# Fitting a nanobody to a Rhodospirillales transcriptional regulator

The surface this nanobody covers is mostly helical. It runs along an alanine-rich helix late in the target's sequence and across to the end of an earlier helix and the loop that follows it. The target is a predicted transcriptional regulator from Rhodospirillales, possibly just one domain of it.

Target sequence: MLETFETVAKAVADPTRIRILKVLEGGELCVCQITAVLDLAPATVSKHLAALKVAGLLQQRRDGKWIYYRLAERDLNPYARAFLALVATALDDDQTIAVDAEALARVSAADLAVLCERARATFVPEEKP

Starting nanobody: EVQLVESGGGLVQPGGSLRLSCAASGGTSTSKVMGWFRQAPGKEREFVAAITTYRGKAAYADSVKGRFTISADNSKNTAYLQMNSLKPEDTAVYYCAKLAGSPYRDWGQGTLVTVSS

This is the structural model for those sequences.
């Protein structure tokens, strides 16, 4: 489908969104952990995550007040499947990706409640249409 | 439900070395980040080291940087902590954990490291 191809192509044509895909290779992460690794504003990260989810590249899960993302494994459109396969084998020697992997190790060790509490205390969308 | 078994602890002289192992089995955790924490008597559990097992990138607490090395063997689902130049202040129970995603961590039973002359 041409529209689906365009949506996937636009979603992956951004260096921050590529960084998110590579970071999530380490497993499912809370939005706060992703934000901490990227060192970007929470609203900016949330916008990127939404774009990736709409394109079928990520899956979202809610656990209480925490929202988690992982690389999509179900209902993959053929273009999202192809891009995720490419990303899995790409950029192994890239410096930005290496720095993010080191940051992920450090962020994963942090207390999640402490890490997330500040950003979530001000606003959390509880329901979605 | 993930089972984590630490081993390799013991008594060692200051300046000595130990190698800890953490074998993970069972459970449904897909985390590819493993780490070590330690807890000395009367103190809170503190971070020691973590590694992204799929890329081999590690982070260390400042107190152990340069002396400890974390590594992983994905084929064995095992993480290792090589501890060199040990000091009395490294005395603690060492715990491994699978890290990522959850506000709750899967912990092992711990392995005691005592550094004393």
């Amino acid at each position: 489908m041409l529209e689906t191809f365009e949506t996937v192509a636009k979603a992956v044509a951004d260096p921050t969104r590529i960084r998110i895909l590579k970071v999530l290779e380490g497993g499912e992460l809370c939005v706060c952990q992703i934000t901490a690794v990227l060192d970007l504003a929470p609203a900016t990260v949330s916008k990127h995550l939404a774009a990736l989810k709409v394109a079928g590249l990520l899956q979202q899960r809610r656990d209480g007040k925490w929202i988690y993302y992982r690389l999509a494994e179900r209902d993959l459109n053929p273009y999202a499947r192809a891009f995720l396969a490419l990303v899995a084998t790409a950029l192994d020697d890239d410096q930005t990706i290496a720095v993010d992997a080191e940051a992920l190790a450090r962020v994963s060790a942090a207390d999640l409640a402490v890490l997330c509490e500040r950003a979530r205390a001000t606003f959390v969308p509880e329901e979605k249409p | 439900e993930v089972q984590l078994v630490e081993s390799g602890g013991g008594l060692v002289q200051p300046g000595g070395s130990l190698r800890l192992s953490c074998a993970a089995s069972g459970g449904t955790s897909t985390s590819k980040v493993m780490g070590w924490f330690r807890q000395a008597p009367g103190k809170e559990r503190e971070f020691v080291a973590a590694i992204t097992t799929y890329r081999g990138k590690a982070a260390y607490a400042d107190s152990v940087k340069g002396r400890f090395t974390i590594s992983a063997d994905n084929s064995k689902n095992t993480a290792y902590l090589q501890m060199n130049s040990l000091k009395p202040e490294d005395t603690a129970v060492y715990y491994c954990a699978k890290l990522a995603g959850s506000p709750y961590r899967d912990w092992g039973q711990g392995t005691l490291v005592t550094v004393s002359s």

Residues are numbered sequentially along each chain, without an antibody numbering scheme. All structures and binding effects here come from prediction rather than measurement. Each round makes one edit to the binder and compares it with the best design so far.

## Round 1: Lys57→Arg

Lys57, in the binder's CDR2, lies against target Ala98, Ala101 and Glu102. With arginine there, computed binding goes down. The new side chain keeps Ala101 but leaves the other two, forming a salt bridge with target Asp92 near the positive Lys22. That bridge may not repay the lost packing and the nearby like charge, and lysine stays.

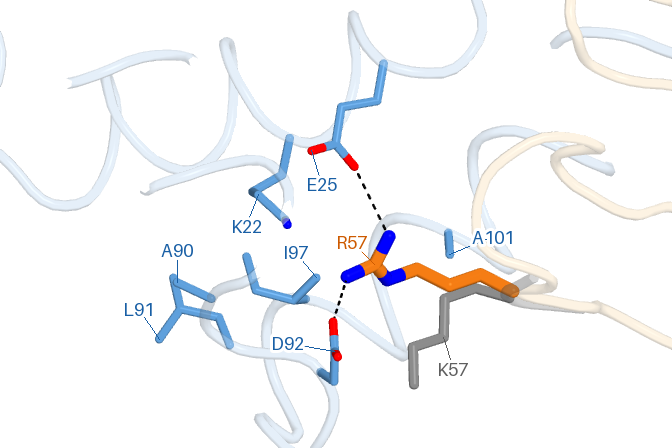
Lys57→Arg near target Lys22, Asp92 and Ala101, with the old binder laid onto the new pose, the old side chain gray, the new one orange and target residues blue. Each close-up shows one of several predicted models, with close polar atoms joined by dashes; some don't hold up in repeat predictions, and the text doesn't count them.

## Round 2: Ala50→Glu

Also in CDR2, Ala50 meets target Ala105. Glutamate is predicted to be very harmful, and the variant has no reliable docked position. A spot that suits two methyl groups probably has little room for a longer, charged side chain.

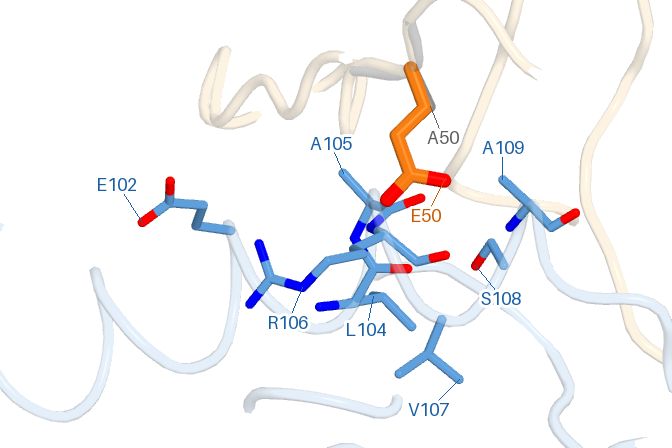
Ala50→Glu laid onto the earlier pose, beside target Leu104, Ala105 and Arg106.

## Round 3: Gly101→Arg

Gly101 in CDR3 uses its backbone to hydrogen-bond with target Gln33 and Tyr68. Computed binding drops when it becomes arginine. Those bonds disappear, and the new residue only grazes target Glu28. Glycine's flexibility may be what lets this loop bring its backbone close.

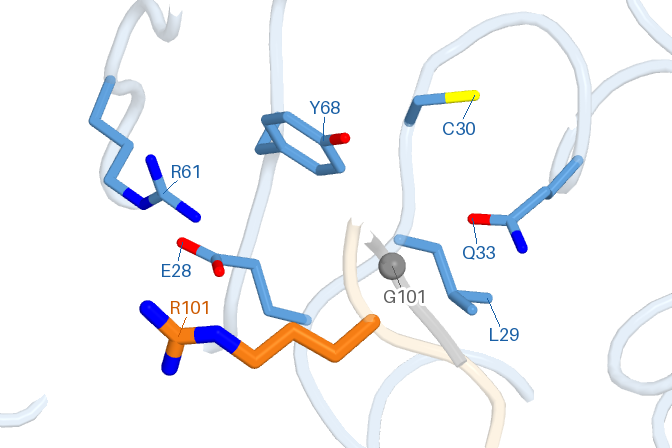
Gly101→Arg with target Glu28, Gln33 and Tyr68.

## Round 4: Thr52→Val

Thr52 in CDR2 rests on target Ala101, Leu104 and Ala105. The edit is predicted to be helpful, and the valine variant becomes the best design so far. Val52 touches the latter two, while binder Tyr54 gains a hydrogen bond to the backbone of target Gly26. Trading a hydroxyl for a methyl plausibly suits this nonpolar patch, though the benefit could also come from the neighbouring bond.

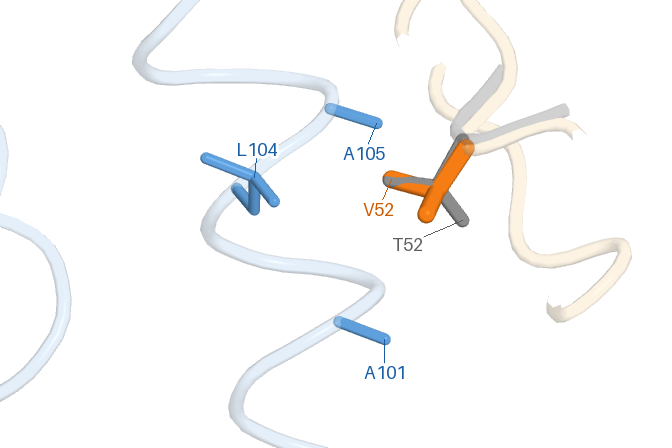
Thr52→Val against target Ala101, Leu104 and Ala105.

## Round 5: Pro103→Arg

The binder's Pro103, in CDR3, leans on target Leu112. Arginine sends computed binding sharply down, leaving no trustworthy pose to inspect. Proline may both brace the loop and give the leucine a nonpolar partner, two jobs a flexible, charged residue would do poorly.

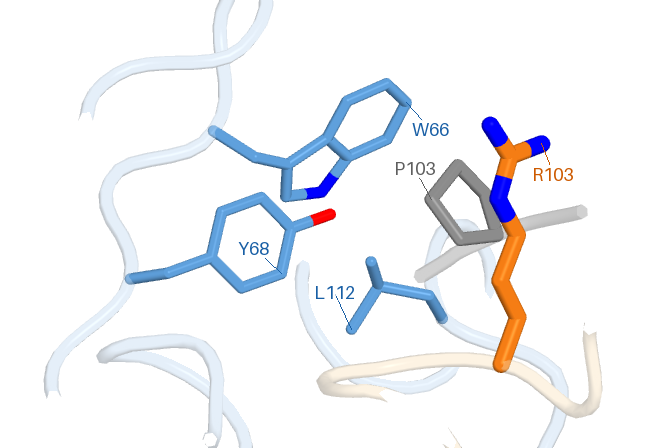
Pro103→Arg laid onto the earlier pose, near target Trp66, Tyr68 and Leu112.

## Round 6: Arg55→Leu

Arg55 in CDR2 forms salt bridges with target Glu25 and Asp92, touches Ala101 and sits close to Lys22. With leucine, computed binding goes up, and the edit is carried forward.

Leu55 packs against target Asp92 and Ala101, and binder Val52 now reaches Ala101 too. In CDR3, Gly101 loses its bond to target Tyr68 and Pro103 slips off Leu112. Compact packing without a like charge beside target Lys22 seems to be worth more here than two salt bridges.

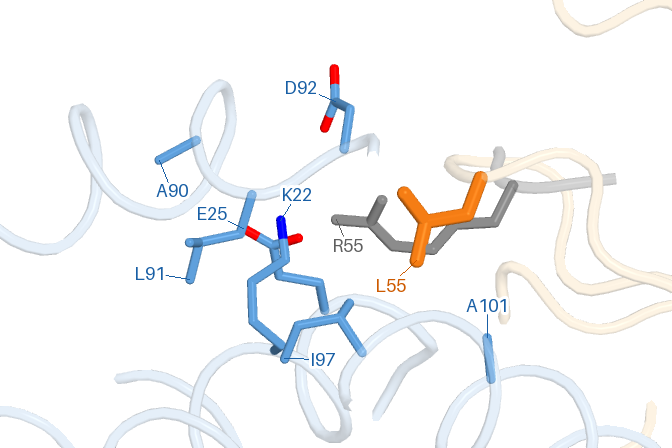
Arg55→Leu among target Lys22, Glu25, Asp92 and Ala101.

## Round 7: Tyr54→Thr

The binder's Tyr54, in CDR2, covers target Glu25 and Gly26 and hydrogen-bonds to the backbone of Lys22 and Gly26. Threonine is predicted to be harmful. It makes only a glancing contact with Glu25. Although it keeps a hydroxyl, it probably lacks the reach and broad face that fit tyrosine to this helix end.

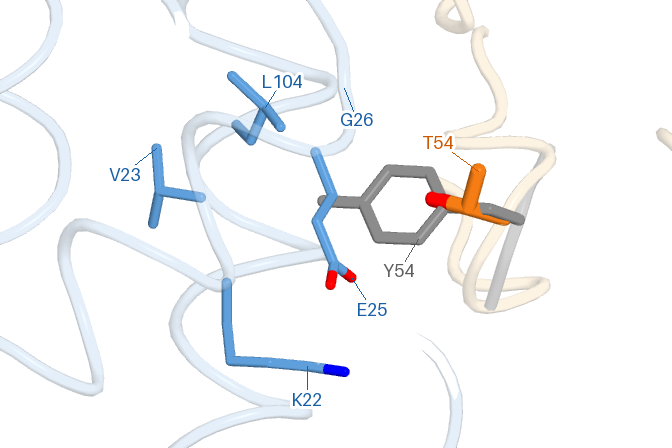
Tyr54→Thr beside target Lys22, Glu25 and Gly26.

## Round 8: Val52→Thr

Binder Val52 currently contacts target Ala101, Leu104 and Ala105, and this edit restores the starting residue. The reversal is predicted to be harmless, with no clear gain either, so valine stays.

Threonine keeps all three contacts, while binder Tyr54 picks up target Leu104 and loses its bond to Gly26. This tempers round 4: valine's edge may be small or depend on its neighbours, now that the binder carries Leu55.

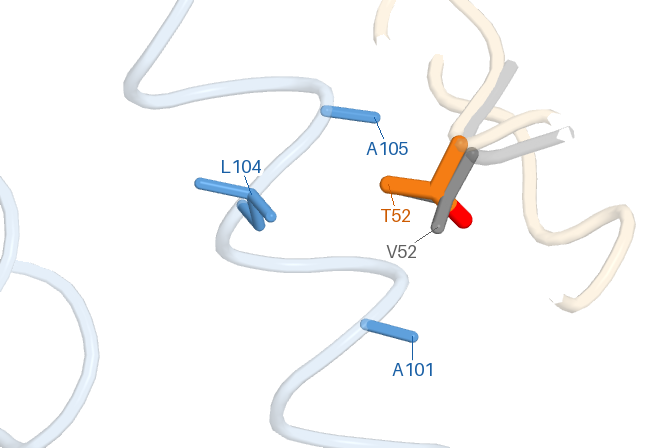
Val52→Thr against target Ala101, Leu104 and Ala105.

## Round 9: Leu55→Trp

Binder Leu55 sits against target Asp92 and Ala101. Computed binding falls steeply with tryptophan. The ring touches target Lys22, Ile97 and Ala101, but the Asp92 contact goes, and binder Val52 loses Ala101. The likely trouble is bulk that disturbs the neighbouring fit.

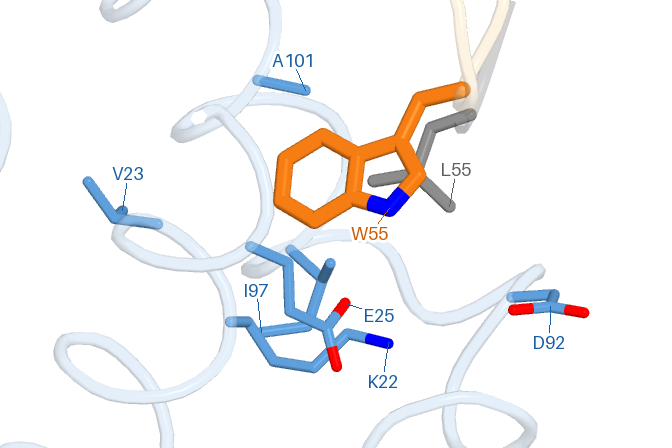
Leu55→Trp with target Lys22, Asp92, Ile97 and Ala101.

## Round 10: Leu99→Tyr

Leu99 in CDR3 presses on target Ser108 and Ala109. Tyrosine is predicted to be strongly harmful. It keeps Ser108, touches target Leu29 and hydrogen-bonds to Gln33 and the backbone of Glu28, but leaves Ala109.

Two other hydrogen bonds vanish, from binder Tyr54 to target Gly26 and from binder Gly101 to target Glu28. The larger residue seems to make its own contacts at the expense of existing ones.

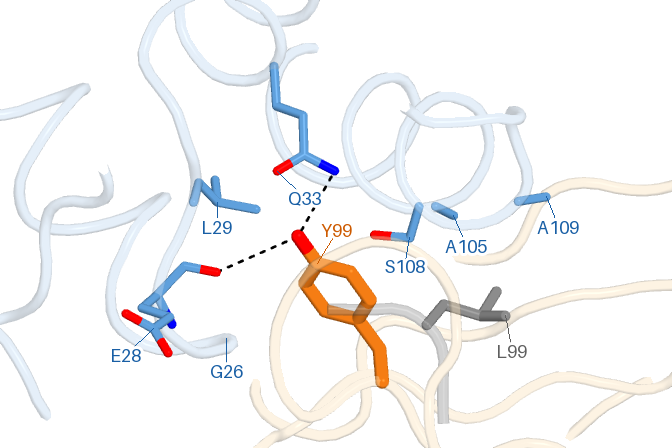
Leu99→Tyr among target Glu28, Leu29, Gln33, Ser108 and Ala109.

## Round 11: Ala100→Asn

Ala100 in CDR3 only brushes target Gly26, Glu28, Leu29 and Ser108. Asparagine leaves computed binding about level and is not kept. It skims target Glu28 and Gln33, while binder Pro103 regains target Leu112. So loose a position probably has little at stake.

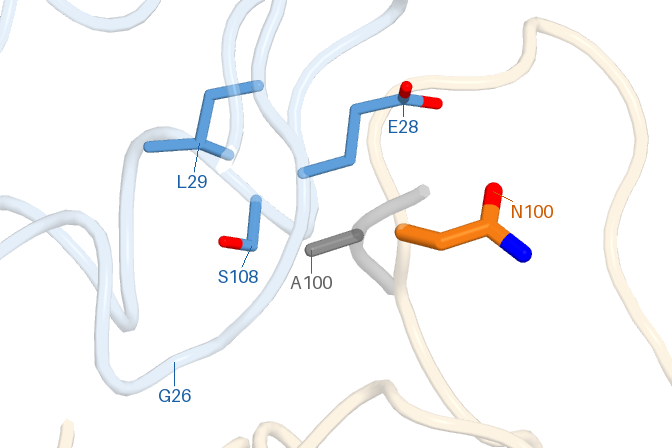
Ala100→Asn near target Gly26, Glu28, Leu29 and Ser108.

## Round 12: Ser31→Arg

In CDR1, Ser31 makes only faint contact with target Gly26 and Gly27. Arginine is predicted to be helpful, and it joins Val52 and Leu55 in the best design so far.

Arg31 lies along target Glu25, forms a salt bridge with it and hydrogen-bonds to the backbone of Ala88. Binder Leu55 also gains target Ile97, though binder Lys32 stops packing against Gly26. This arginine is near target Lys22, as those at 55 and 57 were, but it replaces a nearly idle residue, so its gains plausibly outweigh the repulsion.

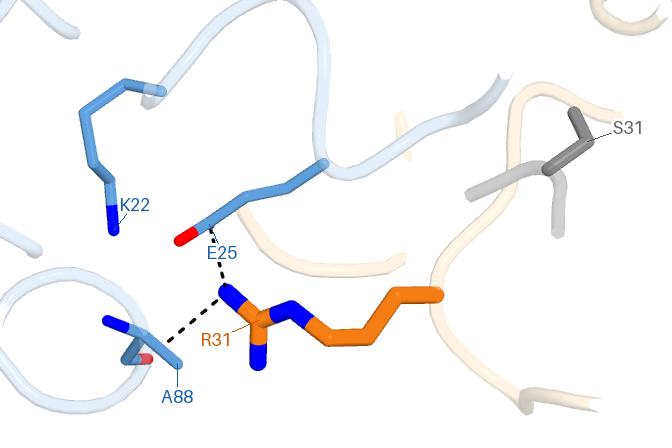
Ser31→Arg with target Lys22, Glu25 and Ala88, the old binder laid onto the new pose.

## Round 13: Leu99→Asn

Binder Leu99 still rests on target Ser108 and Ala109. Asparagine brings a large drop in computed binding. It leaves both partners and merely brushes target Gly26 and Gly27, and binder Val33 loses Ser108 as well. A polar amide apparently cannot replace leucine's nonpolar surface, despite a similar size.

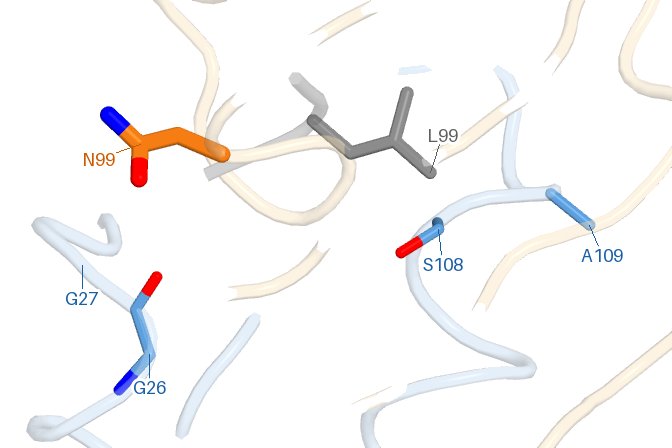
Leu99→Asn with target Gly26, Gly27, Ser108 and Ala109.

## Round 14: Leu55→Phe

Binder Leu55 now touches target Asp92, Ile97 and Ala101. Phenylalanine is predicted to be very harmful. It keeps all three and adds Ala98, while binder Arg31 loses its packing against target Glu25. These contacts alone do not explain so large a drop, but together with tryptophan, the result suggests a poor fit for aromatic rings.

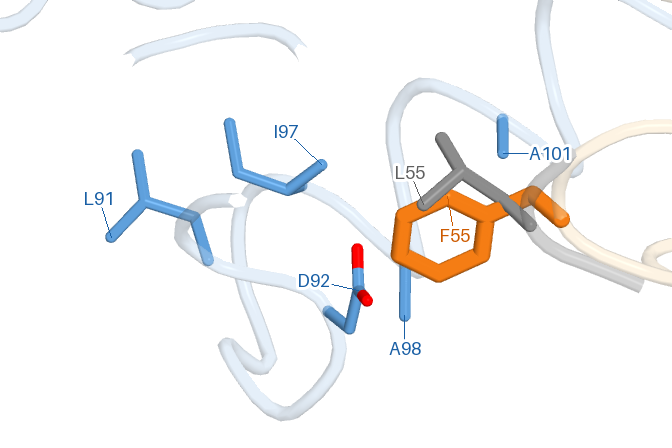
Leu55→Phe against target Asp92, Ile97, Ala98 and Ala101.

## Round 15: Tyr54→Ser

At this stage, binder Tyr54 hydrogen-bonds to the backbone of target Lys22, Val23 and Gly26 and covers Glu25 and Gly26. With serine, computed binding goes far down. The small side chain finds no lasting contact, binder Leu55 loses target Ile97, and binder Arg31 is no longer close to target Lys22. As with threonine, a short hydroxyl-bearing residue seems unable to span the gap.

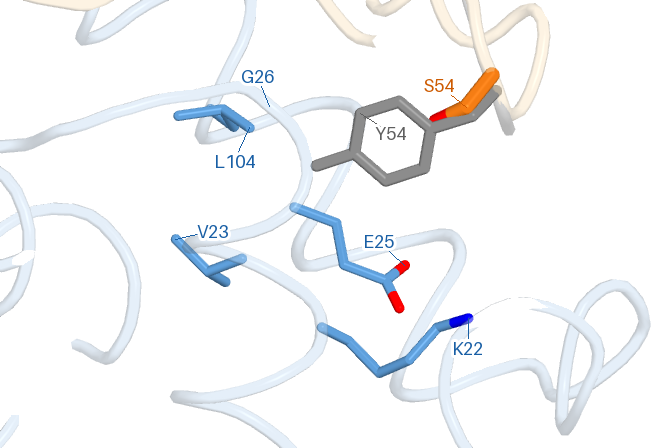
Tyr54→Ser beside target Lys22, Val23, Glu25 and Gly26.

## Round 16: Ala100→Asn

This edit returns in a design that carries Arg31, where binder Ala100 sits against target Gly27. It is predicted to be harmless but no improvement, so alanine remains. Asn100 hydrogen-bonds to the backbone of target Gly26, while binder Arg105 loses its bond to the backbone of target Ala109. The two changes may roughly cancel.

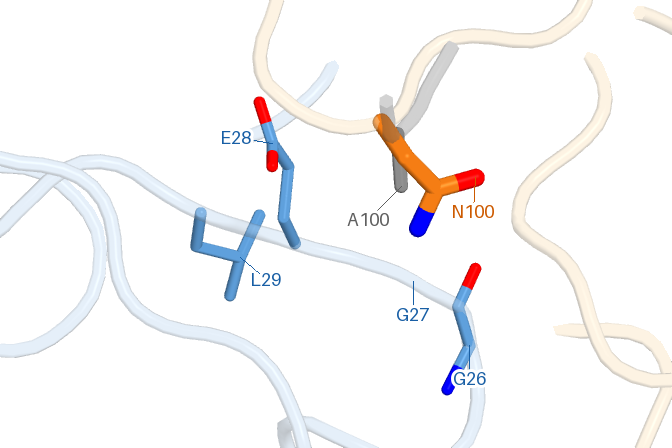
Ala100→Asn along target Gly26, Gly27, Glu28 and Leu29.

## Round 17: Leu99→Val

Binder Leu99, in contact with target Ser108 and Ala109, is shortened by one carbon. Computed binding goes down heavily. Valine reaches only Ser108, binder Arg31 stops packing against target Glu25, and binder Arg105 loses its bond to target Ala109. All three replacements at this position give up Ala109, which suggests that leucine's length and shape matter along with its nonpolar character.

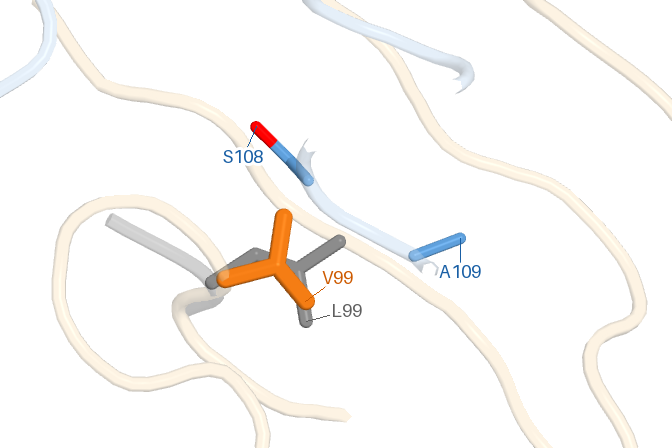
Leu99→Val beside target Ser108 and Ala109.

## What this target wants from a binder

The best design overall comes from round 12 and carries Ser31→Arg, Thr52→Val and Arg55→Leu. Its predicted binding is far better than the starting nanobody's, and its interface is modelled with confidence.

Final nanobody: EVQLVESGGGLVQPGGSLRLSCAASGGTSTRKVMGWFRQAPGKEREFVAAIVTYLGKAAYADSVKGRFTISADNSKNTAYLQMNSLKPEDTAVYYCAKLAGSPYRDWGQGTLVTVSS

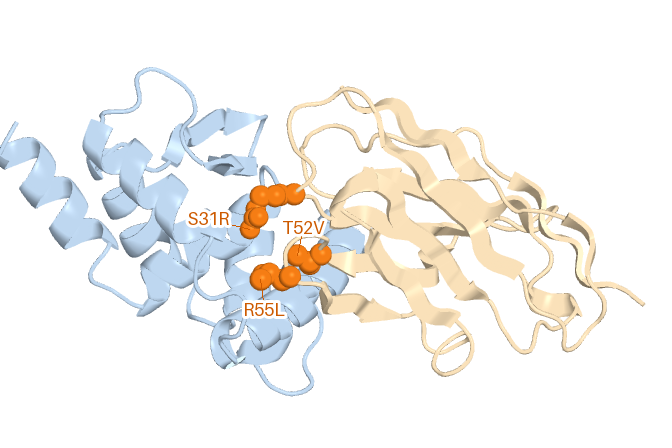
The final complex, with the target pale blue, the binder pale orange and the side chains that differ from the start shown as orange spheres.

Along the target's helix from Ile97 to Ala109, the predictions favor closely fitted, mostly nonpolar side chains. On the binder, that means alanine at 50, valine or threonine at 52, and leucine at 55 and 99, with lysine preferred to arginine at 57. Binder Val33, Phe47, Ala59 and Arg105 also contact this helix, but were not varied.

Around target Lys22 to Gly26, the predictions favor long side chains that can both pack and hydrogen-bond: tyrosine at binder position 54, and arginine at 31 to pair with target Glu25. In CDR3 they favor keeping Gly101 and Pro103 over arginine, while position 100 accepts alanine or asparagine.

The binder edits to avoid, by these predictions, are glutamate at 50, short residues at 54, aromatic rings at 55, and larger, shorter or polar substitutes at 99. A new salt bridge or hydrogen bond looks most promising where it leaves the existing fit largely intact.